Biochemist: The target is a DUF2690 domain-containing protein from an unclassified Streptomyces.

Target sequence: VAVSRWVMVSGRGAQRIASGLRPDTITQRETATGAWVELRHSRICGTTWARMWGGRIGDRIEFVVPGRAGSAHAAEVGNAVEADTYVYTMMAVTAPGTAVRACFLPAGTDTGKRECFDGRVT

Starting nanobody, numbered sequentially along the chain: QVQLVETGGGLVQAGGSLRLSCATSGFTIEDYRVGWYRQAPGKERELVASILLFDFIRYADSVKGRFTISRDNAKNTISLEMNSLKPDDTAVYYCNIENDDYSGEKNWGQGTQVTVSS

The two are predicted to dock like this:
Amino acid sequence: VAVSRWVMVSGRGAQRIASGLRPDTITQRETATGAWVELRHSRICGTTWARMWGGRIGDRIEFVVPGRAGSAHAAEVGNAVEADTYVYTMMAVTAPGTAVRACFLPAGTDTGKRECFDGRVT
Amino acid sequence: QVQLVETGGGLVQAGGSLRLSCATSGFTIEDYRVGWYRQAPGKERELVASILLFDFIRYADSVKGRFTISRDNAKNTISLEMNSLKPDDTAVYYCNIENDDYSGEKNWGQGTQVTVSS
């Protein structure tokens, strides 16, 4: 199981905030149902992921590097606690210039409501 | 150096009010999830209220309508206005900033005691 989420951002949280070691926001979009989706990149770790907030139970996000087989990662708002905070996909290693995509899939079965947002690692 | 310092706790009678304040320094609070948690003896620390990006505000069910969280980005201050206090609100109240990196690590102040007597 990949626990790289917090291993990849080594160091203490307060120290990282004070030092300005914050991820870049590549793309930030509000979805039709009012949730927000971001593509985020860490220059220190060389990784990119998606996160969302303002979602409802059952809402999902997907992260993919277009053209890279096996790159898709997904996350779902699984309960009321997660609906009240940020939900993150697993991260992928990405070099500068890499195209990345996040998709929001609202709760339910209607895939016609999928919303995708593209970005490029800088 | 990131610092979070809570003030405003104390002893109040049931039905009374308190305003907690969290002074922050060493960073810009606007971009972070900020909040208040509390911990009563023998219980787990629980969320009281939080502010996510773009003013998504969340309250624990037990405090809705009685507590109001706010932040003043210019003063780097996070506040919790507590009204209609009940003995069950007795706890140490902690200010919190959540990292916006992948870790989501929570950063805590030292806490301030709130005691509500019947």
């Amino acid at each position: 199981v990949a626990v790289s989420r917090w291993v990849m951002v080594s160091g203490r949280g307060a120290q990282r905030i004070a030092s300005g070691l914050r991820p870049d926001t590549i793309t930030q979009r509000e979805t039709a149902t009012g949730a927000w989706v971001e593509l985020r990149h860490s220059r220190i770790c060389g990784t990119t992921w998606a996160r969302m907030w303002g979602g409802r139970i059952g809402d999902r996000i997907e992260f993919v590097v277009p053209g890279r087989a096996g790159s898709a990662h997904a996350a779902e708002v699984g309960n009321a606690v997660e609906a009240d905070t940020y939900v993150y996909t697993m991260m992928a290693v990405t070099a500068p210039g890499t195209a990345v995509r996040a998709c929001f899939l609202p709760a339910g079965t209607d895939t016609g409501k999928r919303e995708c947002f593209d970005g490029r690692v800088t | 150096q990131v610092q979070l310092v809570e003030t405003g706790g104390g002893l109040v009678q049931a039905g009374g009010s308190l305003r907690l304040s969290c002074a922050t320094s060493g960073f810009t609070i606007e971009d972070y999830r900020v909040g208040w948690y509390r911990q009563a003896p023998g219980k787990e620390r629980e969320l009281v209220a939080s502010i996510l990006l773009f003013d998504f505000i969340r309250y624990a069910d037990s405090v809705k309508g009685r507590f109001t969280i706010s932040r003043d980005n210019a003063k780097n201050t996070i506040s919790l206005e507590m009204n209609s206090l009940k003995p069950d609100d007795t706890a140490v109240y902690y200010c919190n900033i959540e990292n916006d990196d992948y870790s989501g690590e929570k950063n805590w102040g030292q806490g301030t005691q709130v005691t509500v007597s019947s």

Structural biologist: All structures and binding changes here come from a model's assessment of predicted interfaces, not from measurement.

Biochemist: What does D101G do in the binder's CDR3?

Structural biologist: It ranks lower than the starting design, which remains the current lead. The aspartate forms a salt bridge with target R16 and rests against target P23, while the mutant cannot be placed reliably. Glycine removes the charge and may also loosen the loop.

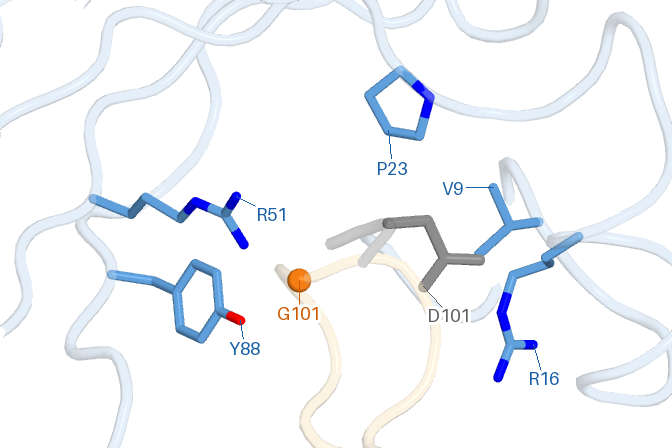
Binder edit D101G, with the old side chain in gray, the new residue in orange and target residues, including R16 and P23, in blue. Dashes in these pictures mark polar contacts in a single prediction; the discussion ignores those that don't recur across predictions.

Biochemist: What about L53T with F56S, in CDR2?

Structural biologist: That pair comes out far behind. In the current lead, binder L53 touches target W53 and makes backbone hydrogen bonds to target W53 and Y86, while binder F56 lies against target W36, W53 and G54. The mutant's position is uncertain. Losing hydrophobic cover for the tryptophans may hurt, but neither edit is isolated.

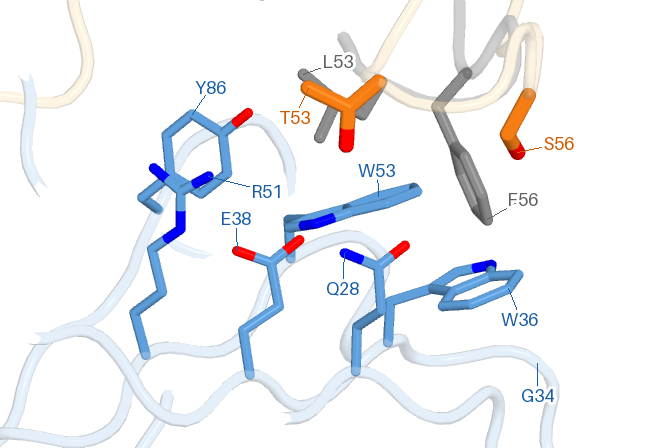
Binder edits L53T and F56S, with target W36, W53 and Y86.

Biochemist: And E98H in CDR3?

Structural biologist: It is predicted to be very damaging. The glutamate only grazes target T85 and Y86, and the histidine mutant has no dependable placement. Such light contacts don't explain so large a loss.

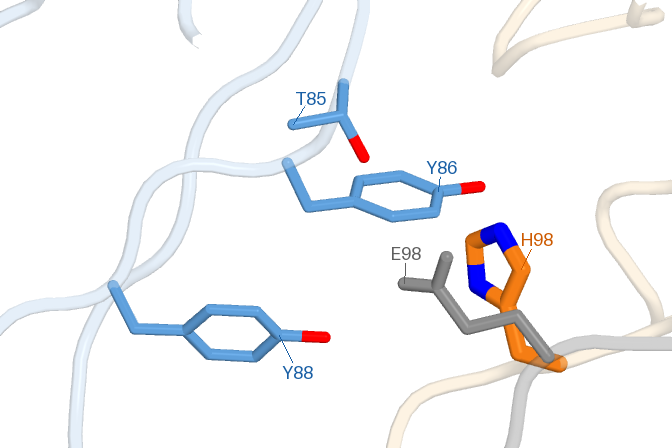
Binder edit E98H, overlaid on the current lead's pose, with target T85, Y86 and Y88.

Biochemist: How does E105T fare, further along that loop?

Structural biologist: It is inferior by the score. The glutamate pairs with target R16 and hydrogen-bonds to the backbone of target G13, both in a helix. No clear binding mode emerges for the mutant; threonine is neutral and probably too short to do the same job.

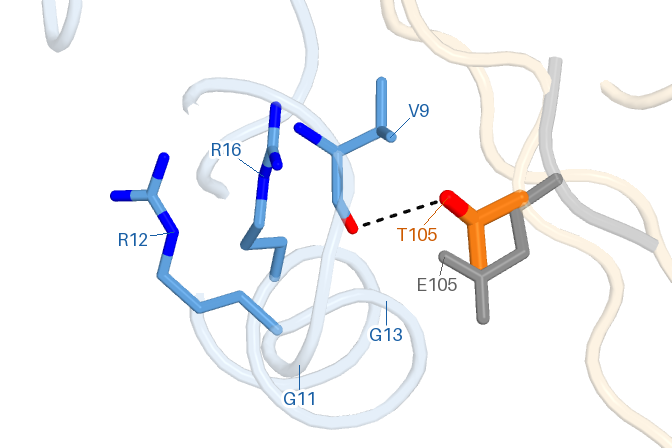
Binder edit E105T, with target G13 and R16.

Biochemist: What happens with L52F in CDR2?

Structural biologist: It comes out far ahead and becomes the current lead. Phenylalanine keeps leucine's contacts with target W53, T85 and Y86 and also reaches target D84. A broad, flat ring plausibly fills this aromatic patch better.

Elsewhere, binder R33 moves its hydrogen bond from target T85 to the backbone of target D84, and binder I97 meets target I17. Target R22 gains a backbone hydrogen bond with binder D31 but loses its contacts with binder Y32.

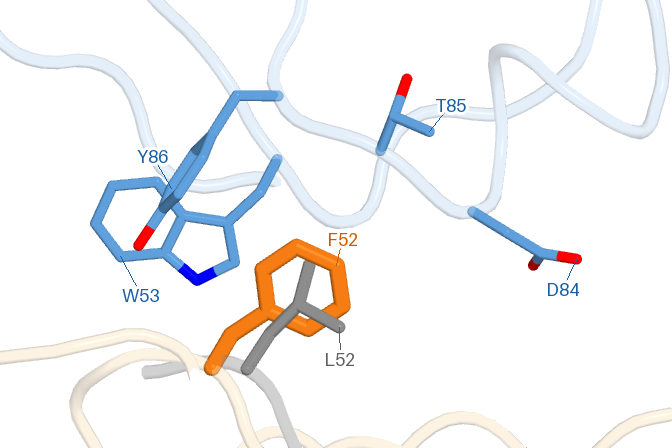
Binder edit L52F, with target W53, D84, T85 and Y86.

Biochemist: With L52F carried forward, what does F54E do in the same loop?

Structural biologist: The mutant ranks far lower. Binder F54 sits against target Q28, W36 and W53, and with glutamate the model cannot settle on a complex. Partly burying a negative charge beside the tryptophans is likely to be costly.

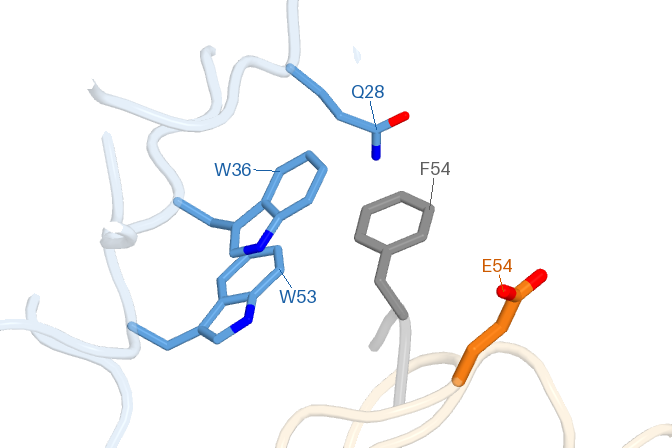
Binder edit F54E, overlaid on the current lead's pose, with target Q28, W36 and W53.

Biochemist: How about N99G and S103F together in CDR3?

Structural biologist: They are predicted to be strongly damaging. Binder N99 touches target G13 and I17 and hydrogen-bonds to that glycine's backbone. Binder S103 touches target V9 and hydrogen-bonds to target R16. Both replacements remove polar side chains, but the new arrangement is unresolved, and either edit could be responsible.

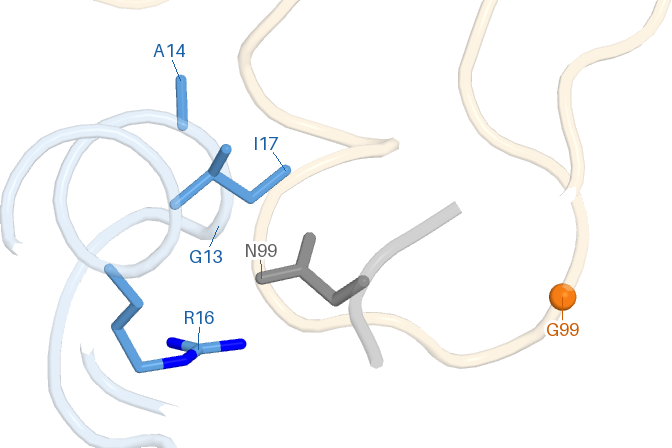
Binder edit N99G, overlaid on the current lead's pose, with target G13, A14, R16 and I17.

Biochemist: What does G26P do in CDR1?

Structural biologist: It comes out behind. Glycine just brushes target I17 and A18, and proline makes no consistent contact. Binder V2 also loses target A18, binder I97 loses target I17, and binder N99 loses its hydrogen bond to target G13. Proline's restricted backbone may shift how the binder meets the helix.

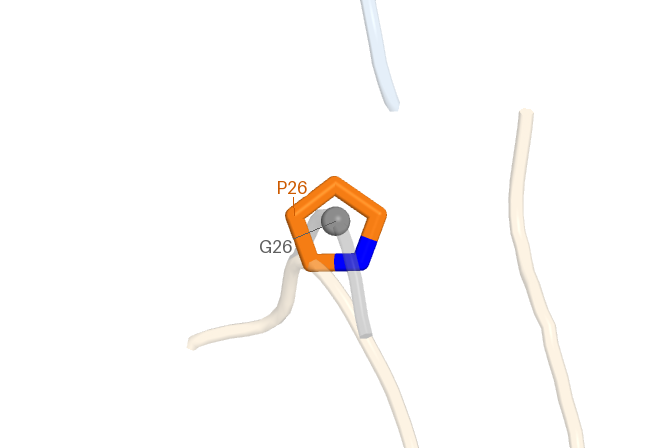
Binder edit G26P, with no target residue near enough to draw.

Biochemist: And Y32V in CDR1, combined with E98D in CDR3?

Structural biologist: That mutant is far inferior by the score. In the current lead, binder Y32 leans on target I17 and binder E98 on target Y86. The shorter replacements might fail to reach, though there is no trustworthy structure to show it, and their effects can't be separated.

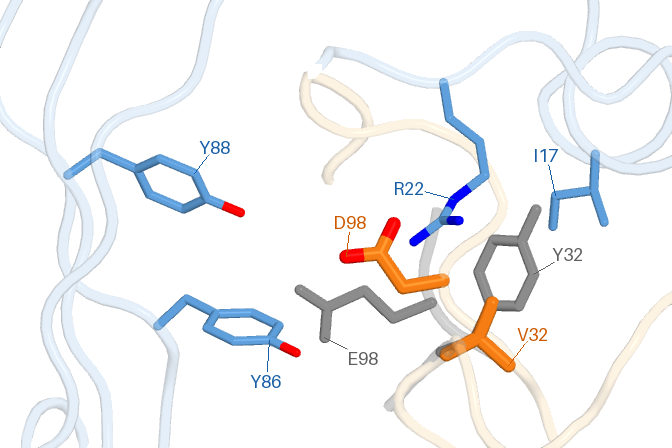
Binder edits Y32V and E98D, overlaid on the current lead's pose, with target I17, R22, Y86 and Y88.

Biochemist: What about R58G in CDR2 with S103A in CDR3?

Structural biologist: It falls far behind. Binder R58 forms a salt bridge with target D84 and hydrogen-bonds to the backbone of target A83. Glycine cannot replace that side chain, and alanine lacks the hydroxyl that binder S103 can offer target R16. Either loss could matter, and the mutant's contacts are uncertain.

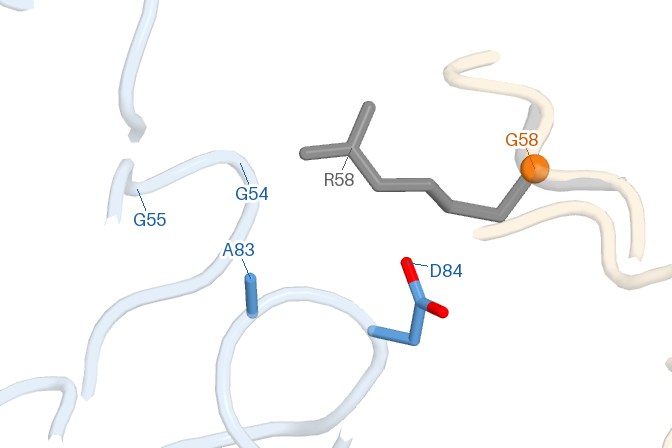
Binder edit R58G, overlaid on the current lead's pose, with target A83 and D84.

Biochemist: How do D100T and N107D fare, both in CDR3?

Structural biologist: Together they rank much lower. Binder D100 makes salt bridges with target R22 and R40, while binder N107 touches target A14 and hydrogen-bonds to its backbone. The mutant has no convincing fit. Removing an acid from between arginines looks costly, but this pair cannot establish that.

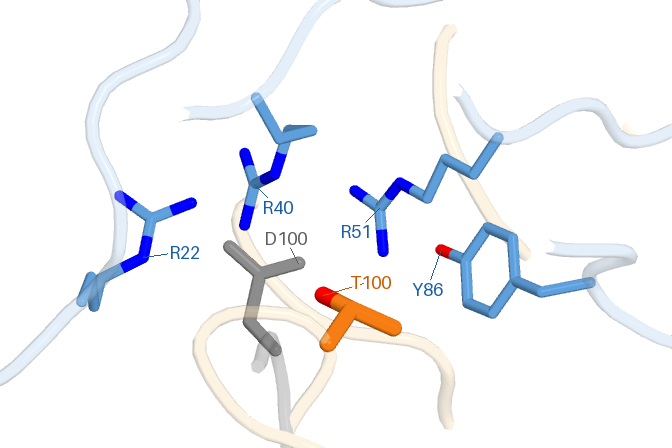
Binder edit D100T, overlaid on the current lead's pose, with target R22, R40 and R51.

Biochemist: And N107D alone?

Structural biologist: It too is predicted to be very damaging. Aspartate keeps asparagine's contacts with target A14, yet binder V2 loses target A18, binder N99 loses target I17, and binder E105 loses its salt bridge to target R16. The added charge may unsettle the binder along this helix. The previous result therefore says little about D100T itself.

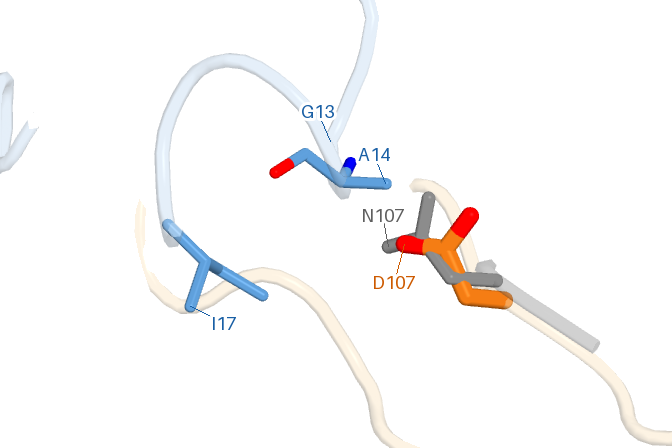
Binder edit N107D, with target G13, A14 and I17.

Biochemist: What does S103R do in the same loop?

Structural biologist: It comes out far behind. Serine fits against target V9 and hydrogen-bonds to target R16, whereas the arginine mutant cannot be positioned with confidence. A long, positive side chain could crowd the site and repel the target's arginine.

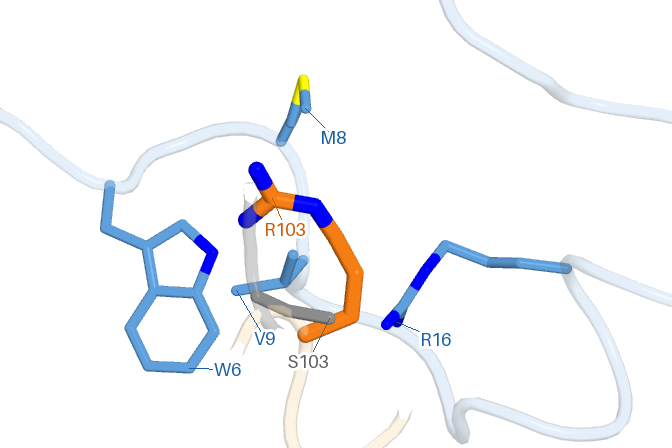
Binder edit S103R, overlaid on the current lead's pose, with target W6, M8, V9 and R16.

Biochemist: Back in CDR2, what about L53T with F54N?

Structural biologist: The pair is predicted to be advantageous, and both edits join L52F in the current lead. At binder position 53, leucine's contact with target W53 gives way to threonine's faint touch on target Y86. Binder N54 loses phenylalanine's contact with target Q28, but stays against target W36 and W53 and adds a hydrogen bond to the latter. Binder Y32 and Y102 pick up target R22 and T89 respectively, while binder F52 loses target D84.

A neutral amide may suit the tryptophans where glutamate's charge does not, although neither edit can take the credit alone. The result also suggests that F56S was the costlier part of the earlier L53T pair.

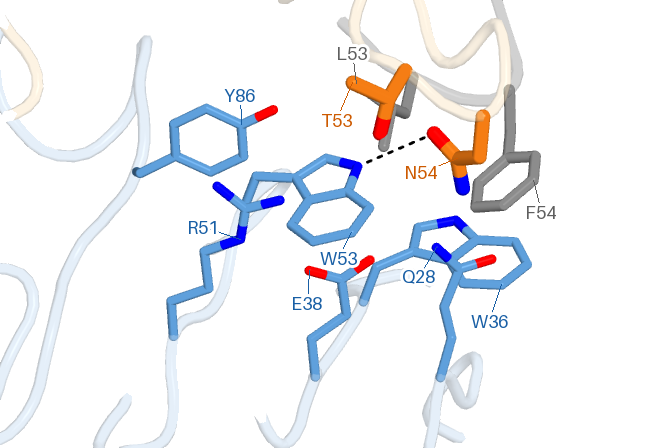
Binder edits L53T and F54N, with target Q28, W36, W53 and Y86.

Biochemist: From there, how does F52L with F56V compare?

Structural biologist: It ranks far lower. Binder F52 lies against target W53, T85 and Y86, and binder F56 against target W53 and G54. Smaller aliphatic side chains probably cover that surface less well, but the mutant's geometry is unclear, as is each edit's share.

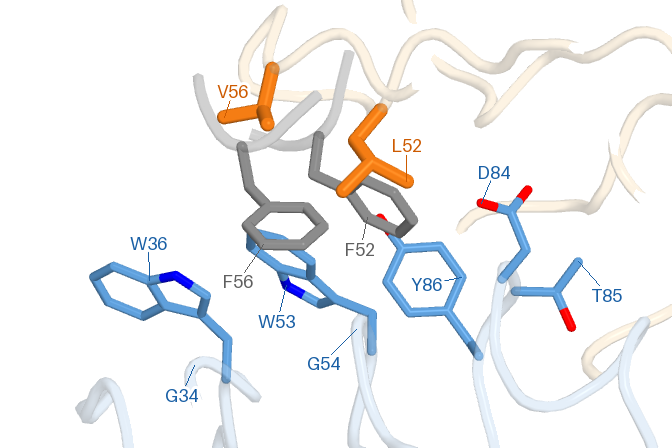
Binder edits F52L and F56V, with target W53, G54, T85 and Y86.

Biochemist: What about F52W?

Structural biologist: Tryptophan is inferior by the score. It keeps phenylalanine's contacts with target W53, T85 and Y86 and adds target D84, while binder Y102 loses target T89. The larger ring may nudge the binder out of place, though the contacts alone don't settle the cause.

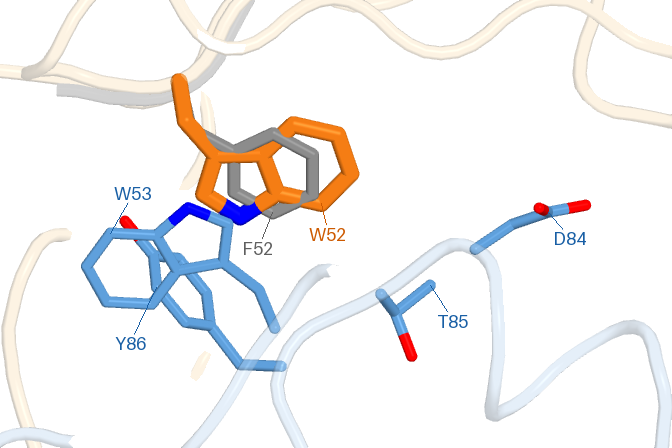
Binder edit F52W, with target W53, D84, T85 and Y86.

Biochemist: And I97M with E105F, in CDR3?

Structural biologist: That mutant comes out behind. Binder I97 touches target I17, and binder E105 bonds to target G13 and R16; neither replacement keeps a stable contact. Binder N99 also loses target G13 and binder V2 loses target A18, although binder Y32 gains a hydrogen bond to target R22. The modelled hold on the helix seems looser, consistent with E105T, but I97M may contribute.

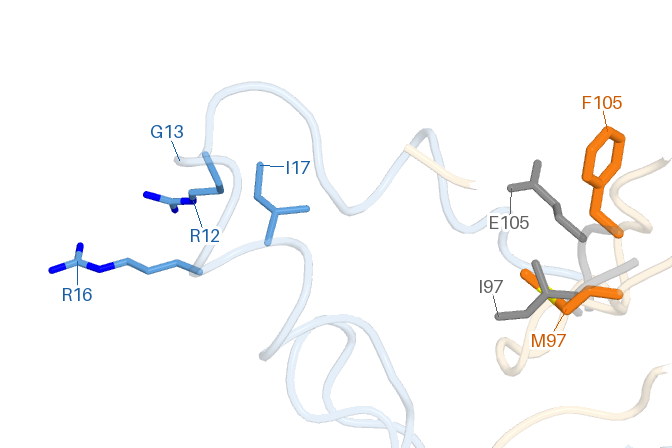
Binder edits I97M and E105F, with target G13, R16 and I17.

Biochemist: What does F52L do by itself?

Structural biologist: It is predicted to be severely damaging. The ring that meets target W53, T85 and Y86 is gone, and no reliable complex emerges. Phenylalanine thus remains favored alongside binder T53 and N54, and the earlier pairing cannot tell us what F56V costs.

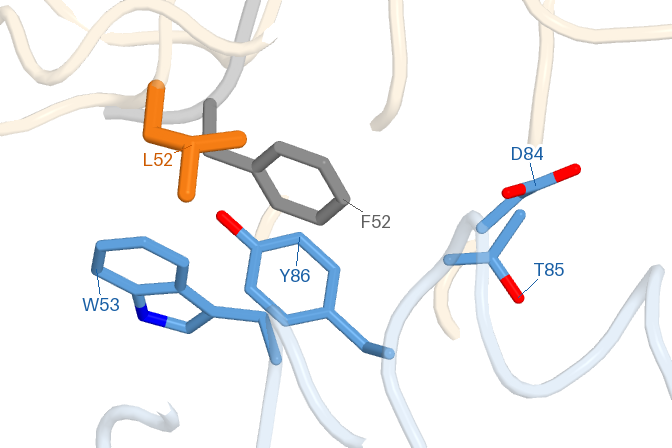
Binder edit F52L, with target W53, D84, T85 and Y86.

Biochemist: Which design is best overall?

Structural biologist: The one carrying L52F, L53T and F54N. It ranks far higher than the start, and its interface is predicted with confidence.

Final sequence: QVQLVETGGGLVQAGGSLRLSCATSGFTIEDYRVGWYRQAPGKERELVASIFTNDFIRYADSVKGRFTISRDNAKNTISLEMNSLKPDDTAVYYCNIENDDYSGEKNWGQGTQVTVSS

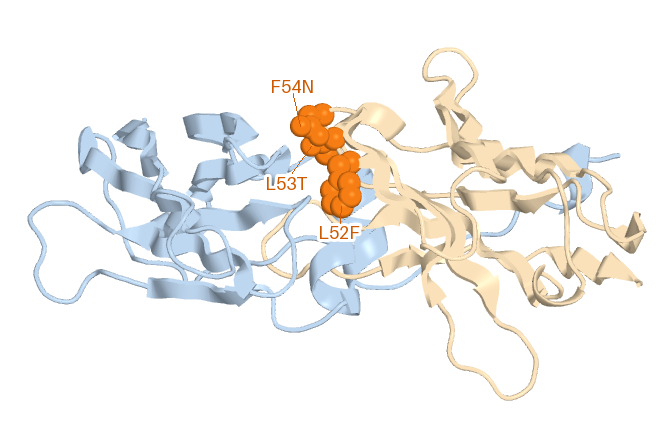
The whole final complex, with the target in pale blue, the binder in pale orange and the side chains changed by L52F, L53T and F54N as orange spheres.

Biochemist: So what does this target want from a binder?

Structural biologist: Against target W53, T85 and Y86, the predictions favor phenylalanine at binder position 52, over tryptophan and far over leucine. Beside it they favor the neutral, polar pair T53 and N54. Binder F56 and R58 seem worth keeping, the ring for target W53 and the positive charge for target D84, though neither is edited alone.

The target's arginines are met by acids: binder D101 and E105 pair with target R16, and replacing either ranks lower. In the final model, binder D100 engages target R22, R40 and R51, binder D31 also pairs with target R22, and the ring of binder Y102 lies among target W49, Y88 and M91. Those roles rest on modelled contacts rather than isolated edits.

Along the target helix from G13 to A18, the predictions favor a small, polar S103 and a neutral N107 on the binder, whose V2, I97 and N99 add further contacts. They argue against a negative charge at binder position 54 or 107, arginine at 103, histidine in place of E98, and proline in place of G26.